Substitutions in a minibinder against an Acetobacterium thioredoxin-like protein

The binder covered a largely helical surface of the target, a thioredoxin-like fold domain-containing protein from Acetobacterium, where leucines and prolines lay among polar side chains. All structures and outcomes described here are computational predictions, not laboratory measurements.

Target sequence: MHEIWIIGTNPPCPRCGLLTHLIETIVSAENKAATVRHLAYTDPKASDFAHTQGLIPGTAKNVARLLDLPIDPVLLNQCYDRRDDPENLPYEPYNQFGWTYALDQYLQPYEQAAKGVGILMTPVLIINGQLKHAGSVPPLTDLTRWLNAL

Starting binder, 74 residues: SEKERDDRVSQTLSELIVKVAEEKNVARKAALHQKLKDYANSGVVQRYFKKNPDVKGLVQRIIAMNDRQIAAAQ

The binder made contact mainly through its first and fourth helices. Every substitution was made in the binder, on the current lead, which was initially the starting design.

(1) L58K replaced a fourth-helix leucine that lay against target Ile26 and Glu30. The modelled interaction became much weaker, and the variant was dropped. No reliable binding pose emerged, possibly because a charged amine was a poor substitute for a hydrophobic group beside Ile26, even with a glutamate nearby.

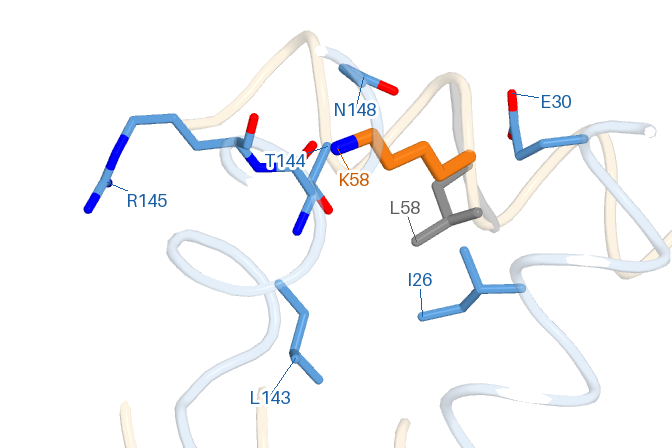
L58K overlaid on the earlier design's pose near target Ile26 and Glu30, with the old side chain gray, the new one orange and target residues blue. Each close-up shows one of several predicted models, with close polar atoms joined by dashes; the text counts only contacts that most of the models share.

(2) V18T/L58S changed the same leucine and a first-helix valine that contacted target Leu18, His21 and Leu22. The result was a far weaker modelled interaction, leaving the starting design in place. The variant could not be positioned with confidence. Both substitutions put hydroxyls at largely nonpolar contacts, and either could have been responsible.

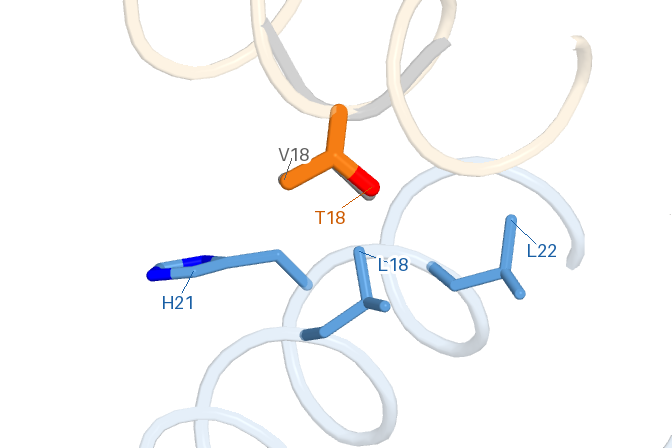
V18T overlaid on the earlier design's pose, with target Leu18, His21 and Leu22.

(3) E22R/L36F altered a first-helix glutamate that touched and hydrogen-bonded to target His21, and a second-helix leucine with no persistent target contact. The modelled interaction strengthened, and this variant became the current lead. Arg22 kept both contacts with His21, while Phe36 stayed off the interface. The contacts therefore explained neither the gain nor which substitution supplied it.

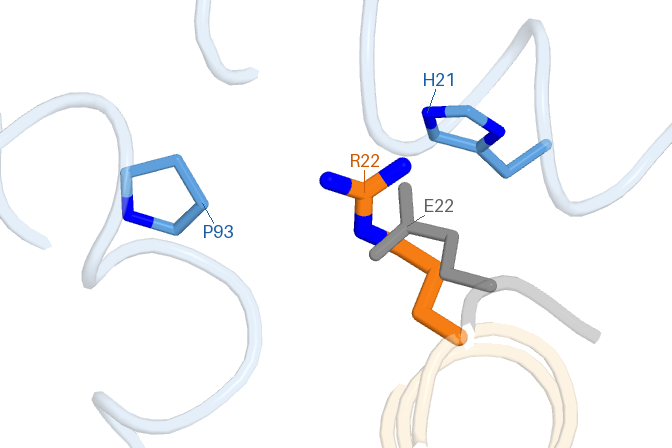
E22R with target His21 and Pro93.

(4) S14Q/E15I replaced neighbors in the first helix, where Ser14 had touched target Leu22 and Glu15 target Pro90. A stronger modelled interaction followed, and both were carried forward. Gln14 kept Leu22, reached Leu140 and hydrogen-bonded to the backbone of Pro138. Ile15 nestled among target Leu18, Pro90, Tyr91 and Tyr94, a patch that probably suited a hydrocarbon better than a carboxylate. Binder Gln11 also gained a hydrogen bond to target Tyr91. The two substitutions' contributions could not be separated.

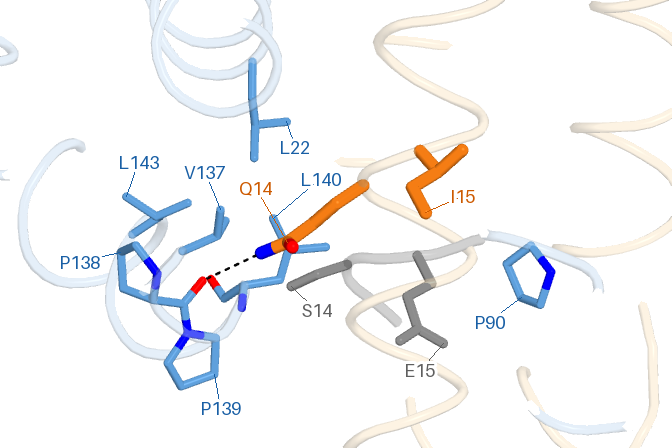
S14Q/E15I with target Leu22, Pro90, Pro138 and Leu140.

(5) V18Q/Y48L changed the valine resting on target Leu18, His21 and Leu22, and a third-helix tyrosine that grazed target Leu140 and Thr141. This pair weakened the modelled interaction greatly and was discarded. Gln18 hydrogen-bonded to target Tyr94 but lost Leu22, binder Ile15 lost target Leu18, and Leu48 made no lasting contact. The new bond may have been poor compensation for disrupted nonpolar packing, although Y48L could also have contributed.

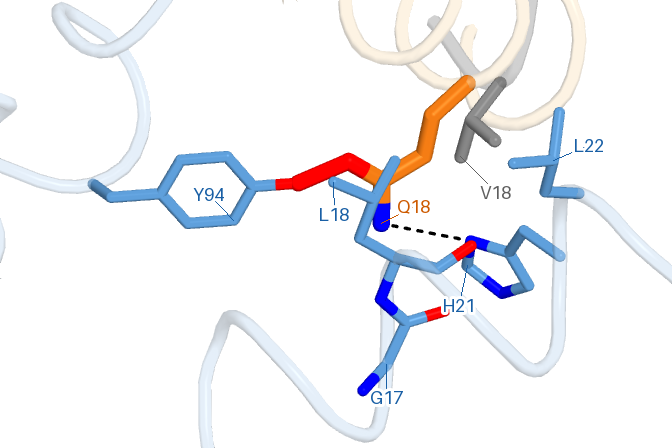
V18Q with target Leu18, His21, Leu22 and Tyr94.

(6) Q14W/V55L enlarged two residues. Gln14 had contacted target Leu22, Leu140 and the Pro138 backbone, while Val55, in the fourth helix, sat on target Leu140 and Thr141. The modelled interaction was far weaker than that of the current lead, which was retained. Trp14 kept the glutamine's contacts and added target Leu18 and Val137, but Leu55 lost Thr141. Binder Gln11 also lost its bond to target Tyr91, and binder Asp54 its contact with target Thr144. Added bulk may have disturbed the fit.

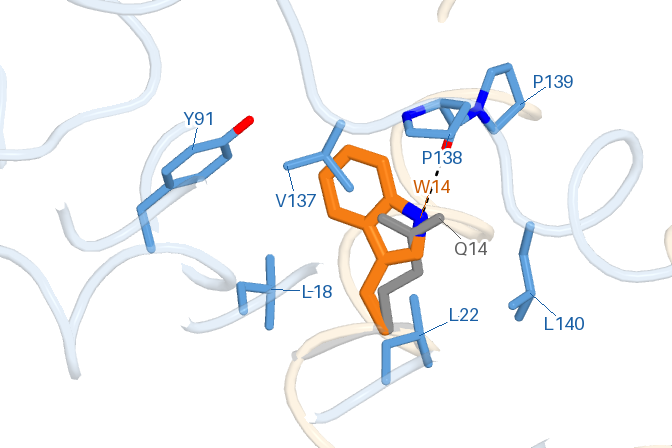
Q14W with target Leu18, Leu22, Val137, Pro138 and Leu140.

(7) V55G/L58F replaced the valine on target Leu140 and Thr141, and the leucine now touching target Ile26, Glu30 and Thr144. Again the modelled interaction weakened sharply, and neither was kept. Gly55 had no stable contact, while Phe58 exchanged Glu30 for Leu140. Glycine removes side-chain packing and tends to destabilize helices, making it a plausible but unproven cause.

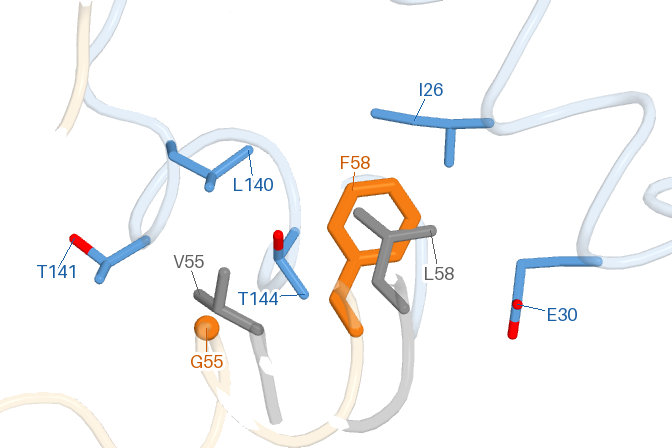
V55G/L58F with target Ile26, Glu30, Leu140, Thr141 and Thr144.

(8) L58W alone replaced the leucine contacting target Ile26, Glu30 and Thr144. The modelled interaction was essentially unchanged, and the lead kept Leu58. Tryptophan preserved those contacts, added target Leu140, Leu143 and Leu147, and hydrogen-bonded to Asn148. The site evidently had room for a large hydrophobic ring, which pointed further toward glycine in variant 7, but broader contact brought no predicted benefit.

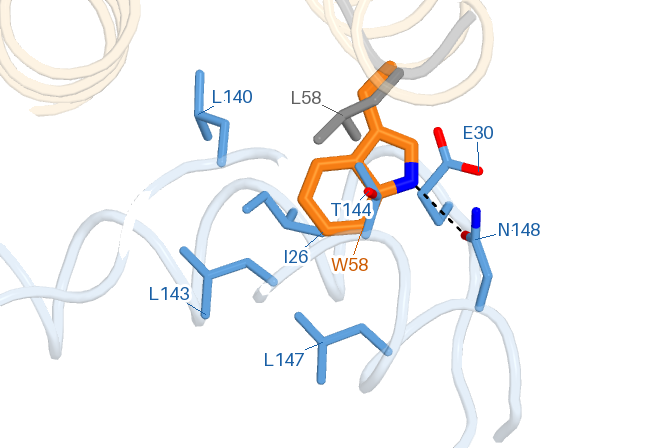
L58W with target Ile26, Glu30, Leu143, Leu147 and Asn148.

(9) S10N/M65F changed a first-helix serine hydrogen-bonded to the backbone of target Leu140, and a fourth-helix methionine lying on target Ser28 and Ala29. Little changed in the modelled interaction, so neither was adopted. Asn10 kept the bond and touched target Pro139, and Phe65 covered the same residues as methionine. Each apparently filled its predecessor's role.

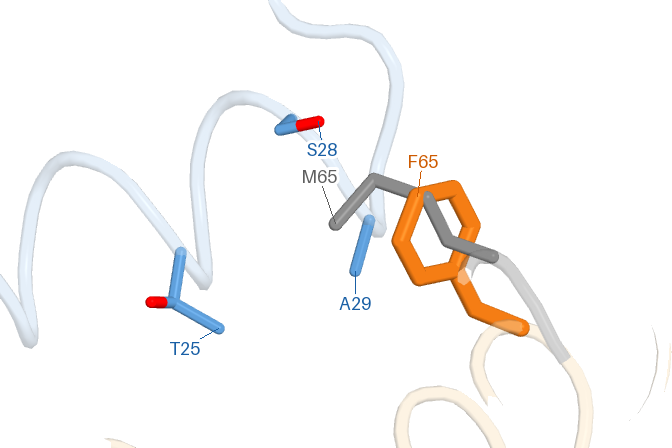
M65F with target Thr25, Ser28 and Ala29.

(10) Y48R/N52T replaced the tyrosine skimming target Leu140 and Thr141, and a loop asparagine resting on Thr141. The modelled interaction held level, and the lead stood. Arg48 made no consistent contact, while Thr52 still touched Thr141, suggesting that the tyrosine's marginal contact was dispensable.

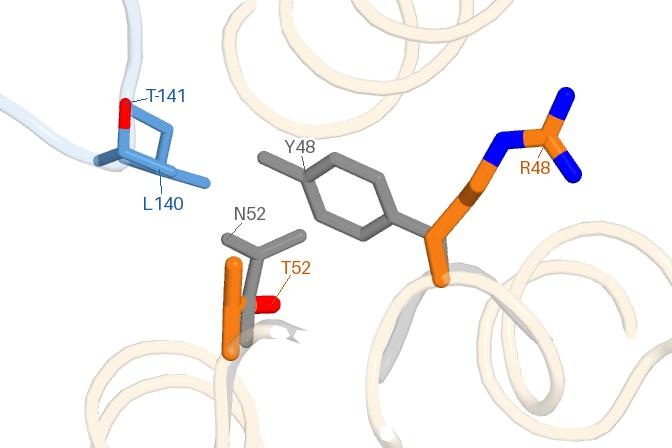
Y48R/N52T with target Leu140 and Thr141.

(11) K19L replaced a first-helix lysine lying against target Pro93. The modelled interaction was about as strong as before, and the lysine stayed. Leu19 only brushed target Tyr94, so this position probably lay too near the edge to bury a leucine usefully.

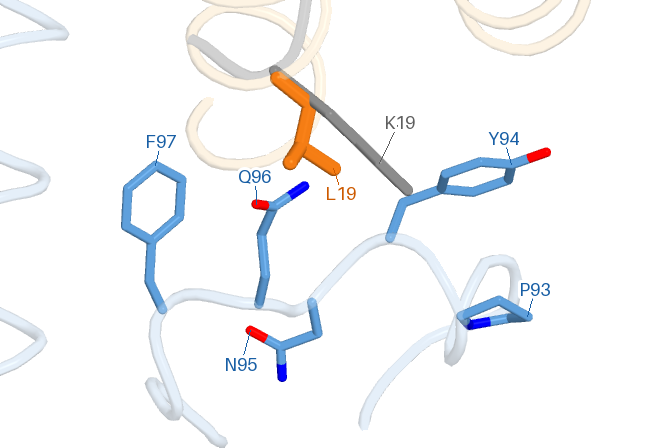
K19L with target Pro93 and Tyr94.

(12) Q14W/R22L changed the glutamine on target Leu22, Leu140 and the Pro138 backbone, and the arginine bonded to target His21. No appreciable shift in the modelled interaction resulted, and the lead was retained. Trp14 made the same contacts as in variant 6, while Leu22 of the binder touched His21 without a hydrogen bond. Tryptophan could thus be accommodated, making V55L the likelier liability in variant 6, though it was never tested alone.

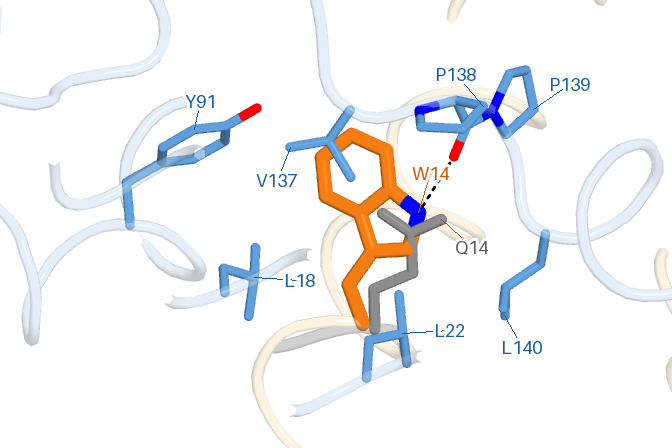
Q14W with target Leu18, Leu22, Val137, Pro138 and Leu140.

(13) S10H/Y48F replaced the serine bonded to the target Leu140 backbone and the tyrosine at the fringe of Leu140 and Thr141. This left the modelled interaction much the same, and neither was carried forward. His10 lost the bond but lay against target Pro139 and Leu140, perhaps offsetting the loss. Phe48 scarcely reached Thr141.

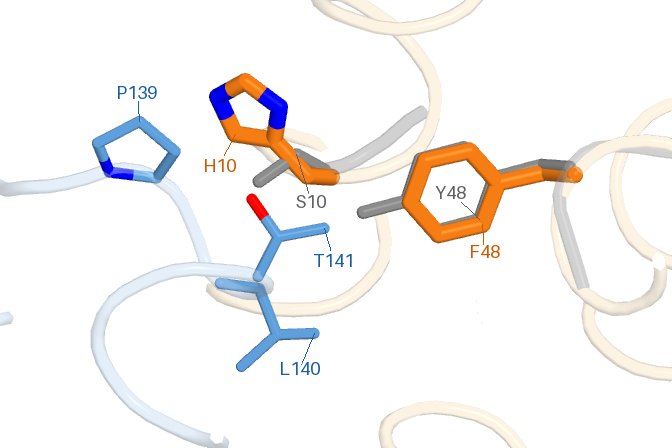
S10H/Y48F with target Pro139, Leu140 and Thr141.

(14) Q14N/I15M shortened the glutamine spanning target Leu22, Pro138 and Leu140, and replaced the isoleucine among target Leu18, Pro90, Tyr91 and Tyr94. The modelled interaction remained comparable, with no change of lead. Asn14 touched only Leu22, whereas Met15 kept the isoleucine's partners and added target Trp99. Either the changes offset each other or the bond to Pro138 mattered little.

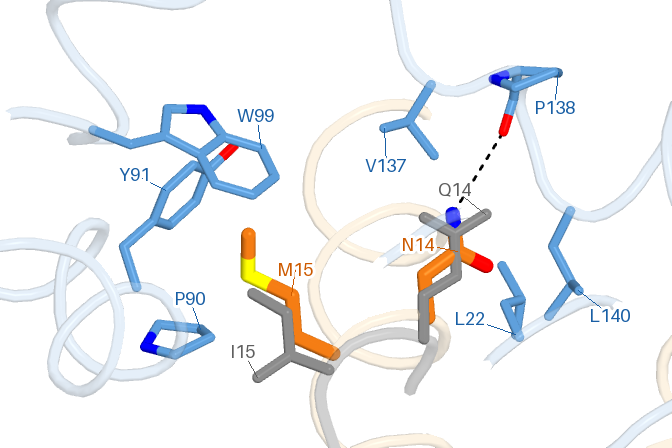
Q14N/I15M with target Leu22, Pro90, Tyr91, Trp99 and Pro138.

(15) Y48Q/I62Y altered two lightly engaged residues, Tyr48 near target Leu140 and Thr141, and fourth-helix Ile62 near target Thr25, Ile26 and Ala29. The modelled interaction came out much weaker, and the variant was set aside. Gln48 grazed Thr141. Tyr62 pressed on all three of its neighbors and hydrogen-bonded to the Thr25 backbone, but binder Ile17 lost Thr25 and binder Leu58 lost Ile26. Since position 48 had tolerated other replacements, crowding by Tyr62 seemed the likelier cause.

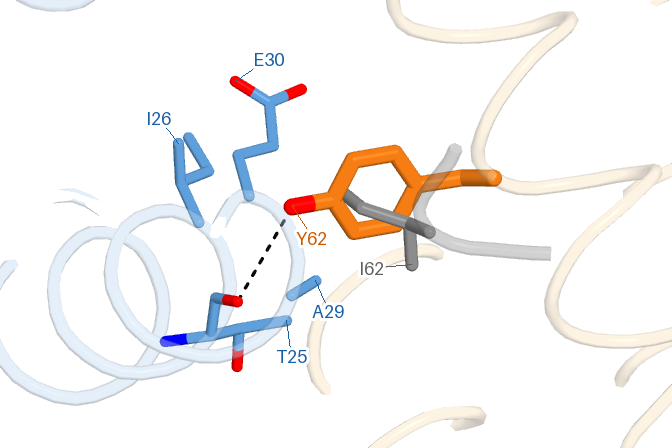
I62Y with target Thr25, Ile26, Ala29 and Glu30.

(16) Q11R replaced a first-helix glutamine that touched and hydrogen-bonded to target Tyr91. The modelled interaction grew stronger, and the substitution was kept. Arg11 preserved both contacts, reached target Trp99 and Val137, and formed a salt bridge with Asp104. Its long side chain probably suited a site offering nonpolar surface alongside a negative charge.

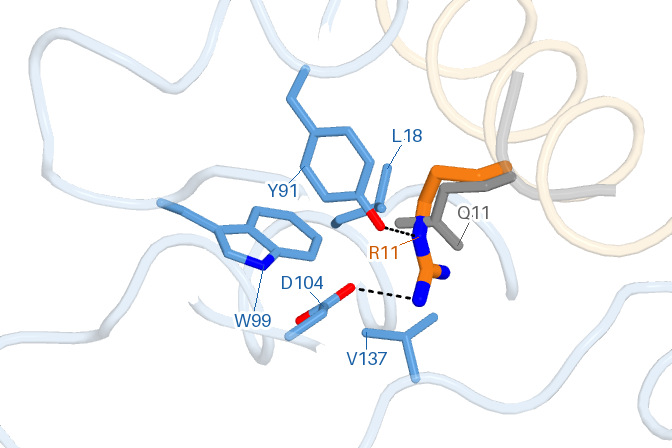
Q11R with target Tyr91, Trp99, Asp104 and Val137.

Variant 16 was the best design overall, carrying Q11R/S14Q/E15I/E22R/L36F. Its interface was predicted with confidence, and its modelled interaction was far stronger than that of the starting design.

Final binder: SEKERDDRVSRTLQILIVKVAREKNVARKAALHQKFKDYANSGVVQRYFKKNPDVKGLVQRIIAMNDRQIAAAQ

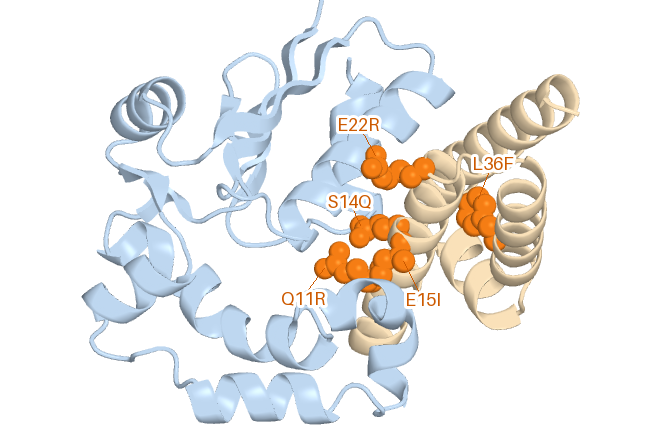
The final complex, with the target pale blue, the binder pale orange and side chains that differ from the start as orange spheres.

The predictions favored a hydrophobic center. Binder Leu13, Ile17 and Val18 covered target Leu140, Leu22 and Leu18, and isoleucine or methionine at 15 fitted the patch around target Pro90 and Tyr94. In the fourth helix, valine at 55 suited target Leu140 and Thr141, and leucine or tryptophan at 58 suited target Ile26.

Around this center, the predictions favored arginine at 11, reaching target Tyr91 and Asp104. The best design also paired Gln14 with the target Pro138 backbone, Arg22 with target His21, and Arg61 with target Glu30. Binder positions 10, 14, 19, 22, 48, 52 and 65 accepted alternatives. The predictions argued against lysine at 58 and, from paired substitutions only, against polar residues at 18, serine at 58, glycine or leucine at 55, and tyrosine at 62. Additional contacts did not reliably improve predicted binding, particularly when existing packing was lost.